Designing a nanobody against Novosphingobium acylphosphatase

This site on acylphosphatase from Novosphingobium poses a mixed chemical problem. Across a helix, strands and loops, greasy side chains lie beside charged ones. Burying nonpolar surface is generally favorable, but taking water away from a polar group costs energy unless a suitable partner replaces it.

Target sequence: MVQCCRVVISGRVQGVFFREWTVGVARELGVTGWVRNCSDGTVEVKAMGAPHLLDQFTARLREGSPASQVTAVQVESPAPEDFRGSSRRQTV

Starting nanobody: EVQLQASGGGLVQAGGSLRLSCAASRSLSSLLWTGWYRQAPGKQRELVASIYDDGDTDYPDSVKGRFAISRDNAENTVYLQMNSLKPEDTAVYYCNTIDFRFDEFWGQGTQVTVSS

Modelled complex:
């Protein structure tokens, strides 16, 4: 069973290789999705996988990359939309 | 499946410049990011530059201000401009890319040698 979530990570999370770190964690867990920097200073992740792997993934996002300082992780479980690799970047 | 071809390495004197190229077999807009790594003998491979699908870039402190990553979407090619080269920059340089499914693909290495 596959679920999806949207995660917004706040703190010192840009310019610290957070996106690269996030993809590394996702690959370890078998989670797929998408990650980007947002103009408000946050990092946004849309992730898809088994529910328990998404729970592990979001728990890891609270740790963050070594140079980061995560202050908040907001998790939303939106209804499934097109996550299947179409380009879904927001404009900066 | 993405194939990457890295080129442009060579021998250069300290303080000199080189430009590396990484040609991709598929549109750069279909990839989440492309990056350059380097590996010196006996050392771990390290990331030295990333460029994302939206044009955002990132660098570690060791190369910040000296290296610049860029891309040409018409040529499906990512470039690494390396300026003010130091002997410590001597390594094999690899490009890699990540797609929107988080699949990772690697190019062949290209040797950069910086002599004092």
């Amino acid at each position: 069973m596959v679920q999806c979530c949207r995660v917004v990570i706040s703190g010192r999370v840009q310019g610290v290789f957070f996106r690269e770190w996030t993809v590394g964690v996702a690959r370890e867990l078998g989670v797929t999705g998408w990650v980007r920097n947002c103009s408000d200073g946050t990092v946004e992740v849309k992730a898809m996988g088994a529910p328990h792997l998404l729970d592990q993934f979001t728990a890891r996002l609270r740790e963050g990359s070594p140079a980061s300082q995560v202050t908040a992780v907001q998790v939303e479980s939106p209804a499934p939309e097109d996550f299947r690799g179409s380009s879904r970047r927001q404009t900066v | 499946e993405v194939q990457l071809q890295a080129s442009g390495g060579g021998l250069v004197q300290a303080g000199g410049s080189l430009r590396l190229s990484c040609a991709a077999s598929r549109s750069l807009s279909s990839l989440l990011w492309t990056g350059w790594y380097r590996q010196a003998p006996g050392k771990q491979r390290e990331l030295v530059a990333s460029i994302y699908d939206d044009g955002d870039t990132d660098y570690p402190d060791s190369v910040k201000g000296r290296f610049a990553i860029s891309r040409d979407n018409a040529e499906n090619t990512v470039y690494l401009q390396m300026n003010s080269l130091k002997p410590e920059d001597t390594a094999v340089y690899y490009c890699n890319t990540i797609d929107f499914r988080f699949d990772e693909f690697w190019g062949q290495g290209t040797q950069v040698t910086v002599s004092s």

All structures and changes in binding here come from computation, not measurement. Residues are numbered sequentially along each chain, not by an antibody convention. Every mutation lies in one of the binder's recognition loops, CDR1, CDR2 or CDR3, and each trial is built on and compared with the best design so far.

1. Problem: The starting design has no reliably predicted position on the target. What happens with Y52I in CDR2 and F102V in CDR3? Solution: The variant scores below the start. Two aromatic rings give way to smaller branched side chains, but neither design has a dependable pose, so no contact explains the loss.

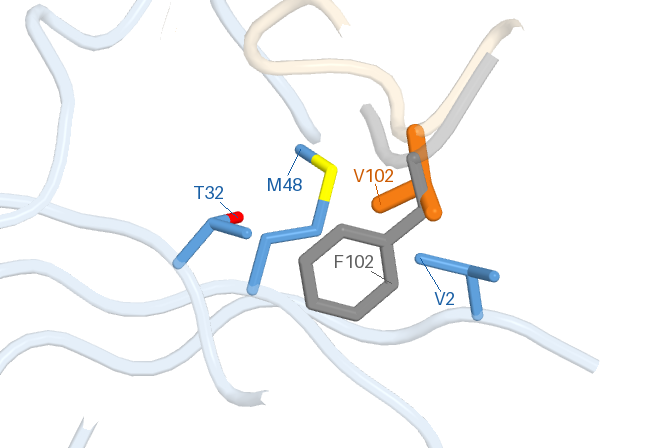
F102V near target V2, T32 and M48, with the old binder overlaid on the new pose, the old side chain gray, the new one orange and target residues blue. Here and below, any dashes link polar atoms that lie close in one sampled model; the text goes by what most predictions agree on, which may be fewer bonds.

2. Problem: How do L32F in CDR1 and R101V in CDR3 fare? Solution: They are expected to reduce affinity. The loops gain a ring and lose a charge, and the binder's placement stays uncertain.

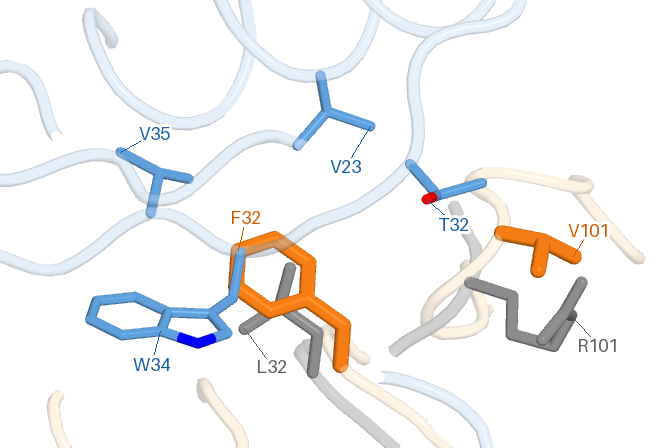
L32F and R101V with target V23, T32, W34 and V35.

3. Problem: What follows from D53E in CDR2 with D103G in CDR3? Solution: The modelled interaction gets weaker. Lengthening one acid and removing another yields no trustworthy complex.

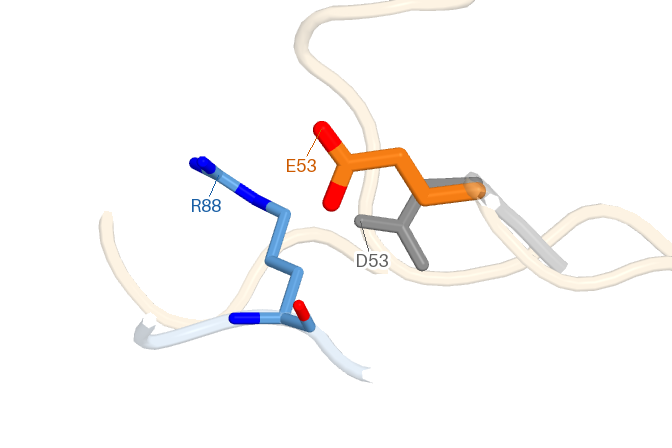
D53E near target R88, with the old binder overlaid on the new pose.

4. Problem: What about D53R in CDR2 and F100A in CDR3? Solution: This pair scores below the start. With no settled pose, the charge reversal and the lost ring cannot be tied to any contact.

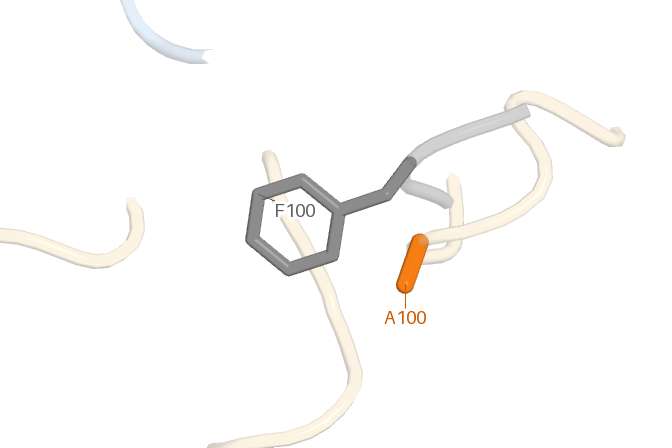
F100A, with the old binder overlaid on the new pose and no target residue near enough to draw.

5. Problem: What do D54S in CDR2 and F102G in CDR3 do? Solution: Predicted affinity falls. Glycine removes a large nonpolar side chain and may loosen the loop, although the model is too uncertain to show a cause.

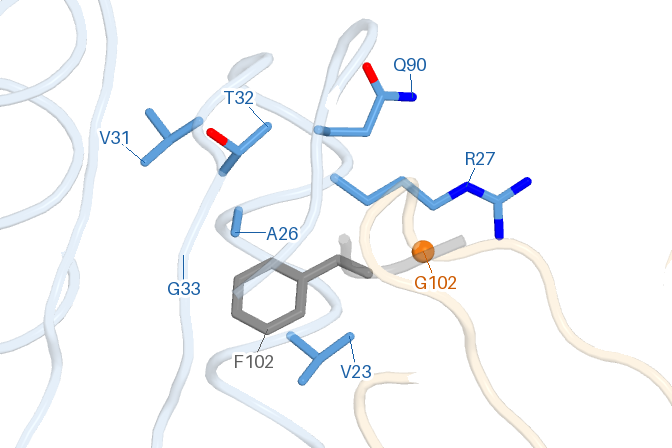
F102G with target V23, A26, R27, V31, T32, G33 and Q90.

6. Problem: How does the design respond to D56E in CDR2 and E104Y in CDR3? Solution: Its modelled interaction weakens. A longer acid and a new aromatic ring leave the binding mode unresolved.

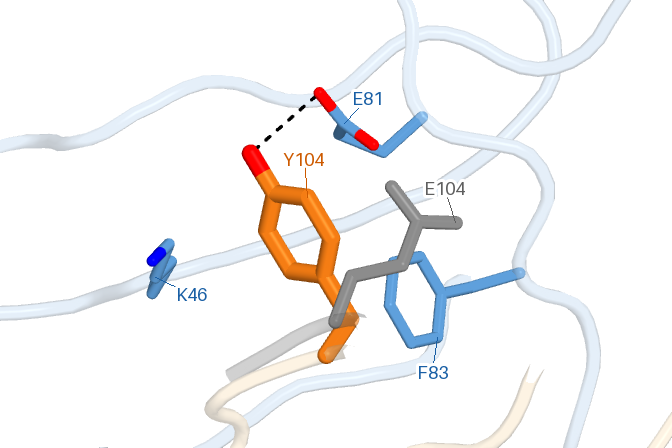
E104Y near target K46, E81 and F83, with the old binder overlaid on the new pose.

7. Problem: What is the effect of the CDR2 mutations D58Y and Y59F? Solution: They are expected to reduce affinity. The pair of neighboring rings produces no credible interface to interpret.

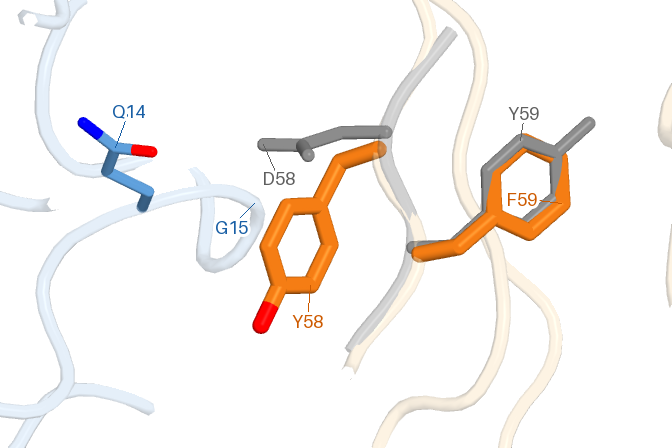
D58Y and Y59F near target Q14 and G15, with the old binder overlaid on the new pose.

8. Problem: What comes of D56Q in CDR2 with R101T in CDR3? Solution: The result scores below the start. Both charges become neutral polar groups, and where the binder sits remains unclear.

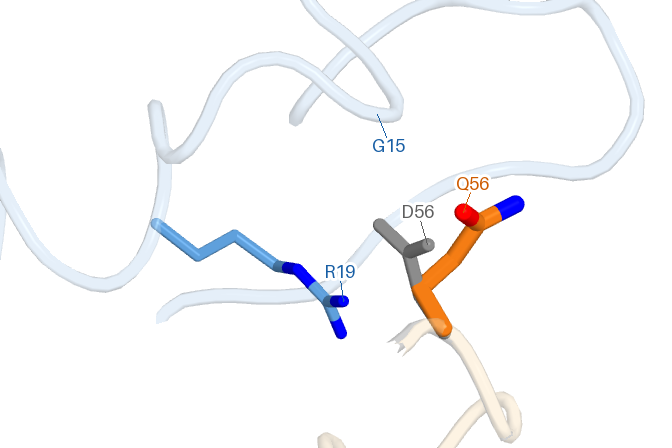
D56Q near target G15 and R19, with the old binder overlaid on the new pose.

9. Problem: How do Y52E and Y59F, both in CDR2, fare together? Solution: The modelled interaction gets weaker, so the start remains the best design so far. An acid replaces one ring and another ring loses its hydroxyl, again without reliable contacts to explain the result.

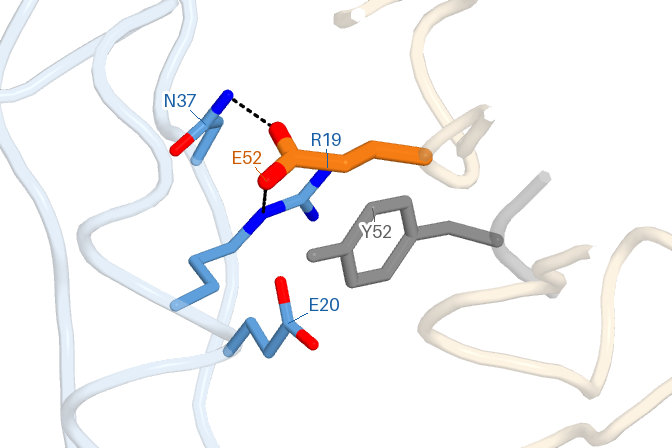
Y52E with target R19, E20 and N37.

10. Problem: What happens with Y52W in CDR2 and R101N in CDR3? Solution: The pair is expected to enhance affinity and is carried forward. A well-defined pose appears, in which binder W52 rests against target R19, E20, V23 and V35, while binder N101 only grazes target T32. The broad indole plausibly suits both the valines and the carbon stems of the charged residues, but the two mutations cannot be credited separately.

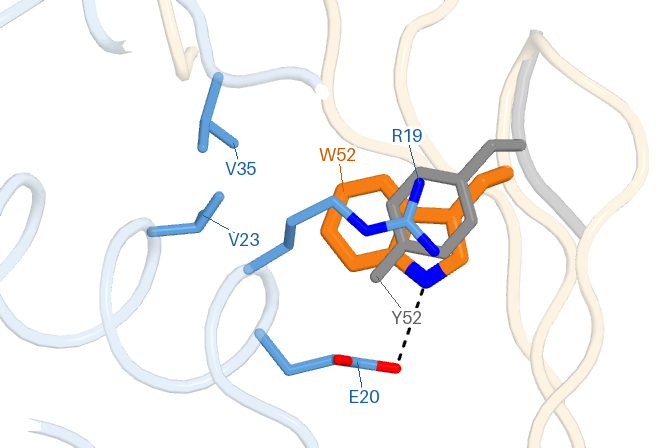
Y52W with target R19, E20, V23 and V35.

11. Problem: What do F102R and E104R do in CDR3? Solution: The variant scores far below the best design so far, and its pose becomes unreliable. Beforehand, binder F102 nestles against target V23, A26, T32, G33 and W34, and binder E104 forms a salt bridge with target R27. The arginines probably put charge on a largely nonpolar patch and set like charges side by side.

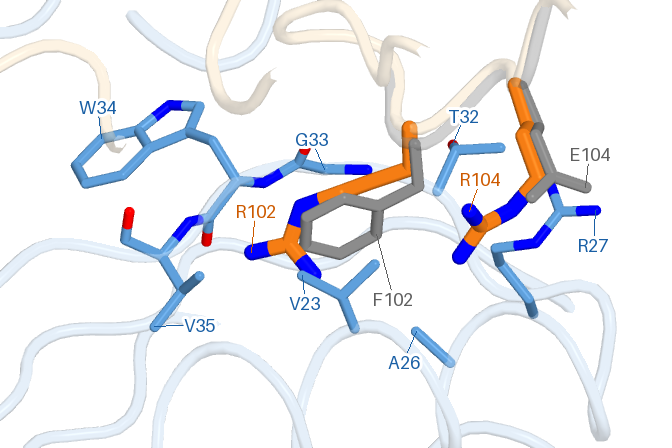
F102R and E104R overlaid on the earlier design's pose, with target V23, A26, R27, T32, G33, W34 and V35.

12. Problem: What follows from S29Q in CDR1 and W52D in CDR2? Solution: The modelled interaction weakens, and the binder loses its defined placement. Binder S29 has no stable contact to give up, so the likelier cause is the small aspartate, which cannot cover the indole's patch and may repel target E20.

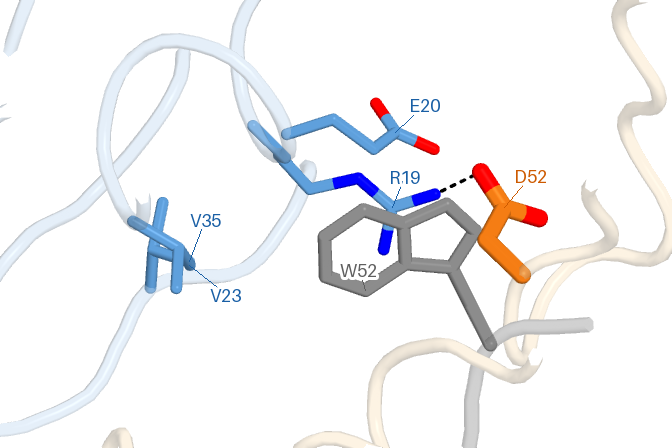
W52D with target R19, E20, V23 and V35.

13. Problem: What about S29N and W52P at the same positions? Solution: These are expected to reduce affinity sharply, and no dependable pose remains. Proline removes the ring that lies against the target helix and may also distort CDR2, though a contribution from S29N cannot be excluded.

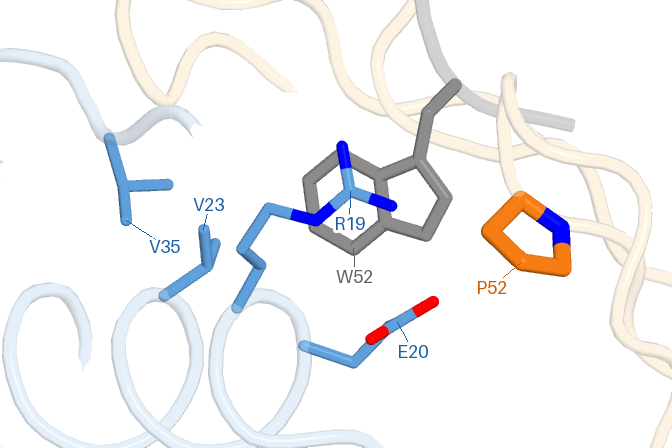
W52P with target R19, E20, V23 and V35.

14. Problem: How do L32M in CDR1 and E104S in CDR3 fare? Solution: The modelled interaction gets much stronger, and both mutations are kept. Where binder L32 only brushes target V23 and V35, the flexible, unbranched methionine settles against target W34 and V35. Binder S104 gives up the salt bridge and scarcely reaches target R27. Elsewhere, binder N101 now lies against target T32 and binder F102 gains a hydrogen bond between its backbone and that of target G33, while binder W52 loses contact with target V23. A closer fit along the target strand may outweigh the lost contacts, but either mutation could drive it.

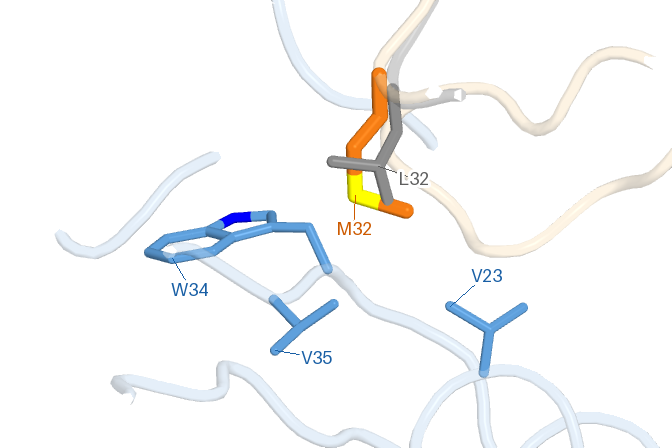
L32M with target V23, W34 and V35.

15. Problem: What is the effect of I98Y and F102L in CDR3? Solution: The design scores far below the best design so far, with no trustworthy pose. Before the change, binder I98 and F102 both press on target V23, and F102 also spans target A26 and T32 through V35. Tyrosine may crowd this junction, leucine may fail to fill the ring's place, or both.

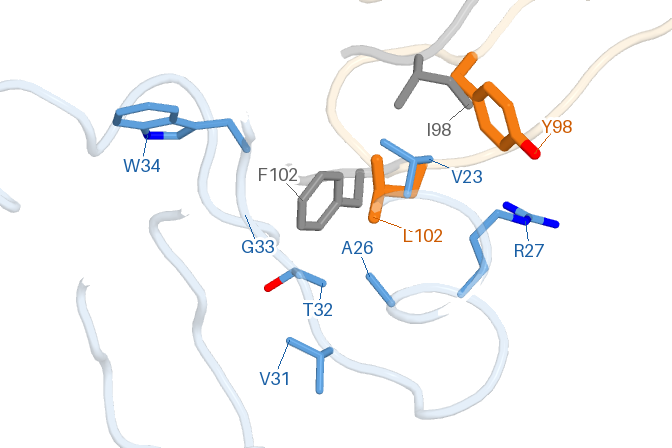
I98Y and F102L with target V23, A26, R27, V31, T32, G33 and W34.

16. Problem: What comes of D58A in CDR2 with D103R in CDR3? Solution: They are expected to enhance affinity, and both are carried forward. Binder D58 lies against target F17 but close to the like charge of target E20. Alanine gives up most of that packing and plausibly relieves the repulsion. D58Y also removes the acid in trial 7, without benefit, but it is bulkier and sits in a design with no settled pose. Binder position 103 only skims target R27 before and after. Elsewhere, the binder gains a backbone hydrogen bond between its S29 and target R88, packing of its F100 on R88, and a hydrogen bond from its N101 to the backbone of target G33. Neither mutation is tested alone.

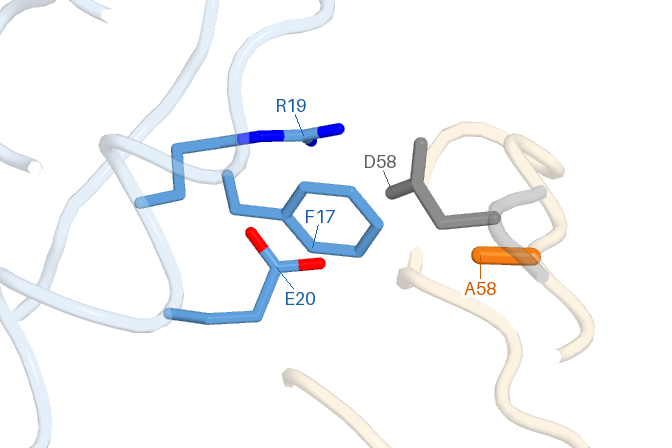
D58A with target F17, R19 and E20.

17. Problem: How does the design respond to F100N and S104V in CDR3? Solution: Its modelled interaction gets weaker. Binder F100 contacts target W34 and R88, whereas asparagine keeps only W34, and the newly gained hydrogen bond from binder N101 to target G33 disappears. Binder V104 adds packing against target R27, apparently too little to compensate.

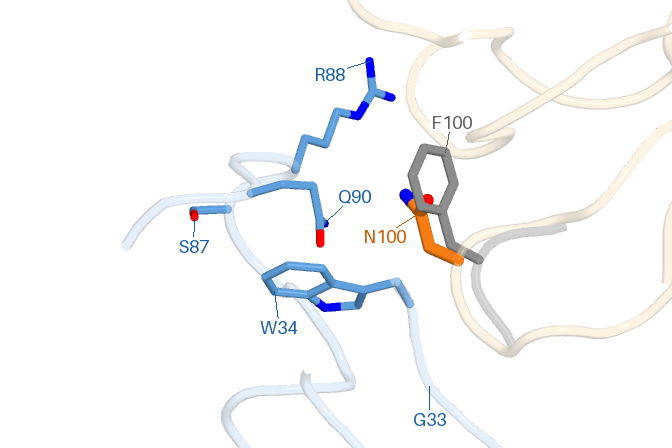
F100N with target G33, W34, S87, R88 and Q90.

18. Problem: What do D99Y and F102P do in CDR3? Solution: Predicted affinity drops steeply, and the pose becomes uncertain. Binder D99 makes only glancing contact with target G33, so F102P is the likelier cause. Proline lacks both the aromatic ring and a backbone NH for hydrogen bonding, although the added tyrosine may also interfere.

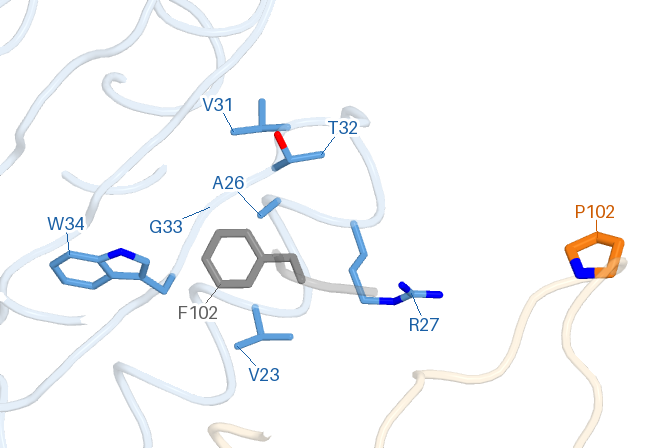
F102P overlaid on the earlier design's pose, with target V23, A26, R27, V31, T32, G33 and W34.

The best design overall comes from trial 16 and carries L32M, Y52W, D58A, R101N, D103R and E104S. It scores far above the start, and its interface is predicted with confidence.

Final nanobody: EVQLQASGGGLVQAGGSLRLSCAASRSLSSLMWTGWYRQAPGKQRELVASIWDDGDTAYPDSVKGRFAISRDNAENTVYLQMNSLKPEDTAVYYCNTIDFNFRSFWGQGTQVTVSS

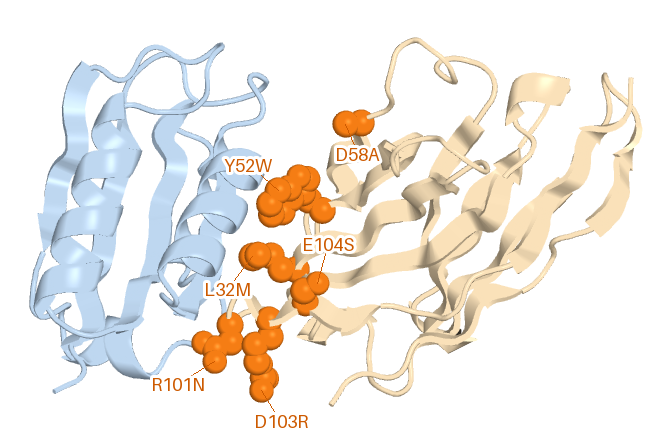
The whole final complex, with the target pale blue, the binder pale orange and side chains that differ from the start as orange spheres.

What does this target want from a binder? The predictions favor aromatic anchors at binder positions 52 and 102. W52 covers target R19, E20 and V35 and hydrogen bonds to E20, while F102 lies between helix residues V23 and A26 and the target strand from T32 to V35. Nonpolar side chains extend the contact, with binder M32 on target W34 and V35, binder I98 on target V23, and binder F100 on target W34 and R88.

Around this core, the favored design pairs up polar groups. Binder D54 and D56 form salt bridges with target R19, and binder N101 and F102 hydrogen bond to the backbone of target G33. Further backbone hydrogen bonds link binder F102 to target R27 and binder S29 to target R88. Small neutral side chains suit binder positions 58 and 104, and the salt bridge to target R27 appears dispensable.

The predictions argue against replacing the binder's rings at 52, 100 or 102, putting proline at either anchor, enlarging I98, or placing an acid beside target E20. Because every trial changes two residues, each of these single-position preferences remains an inference.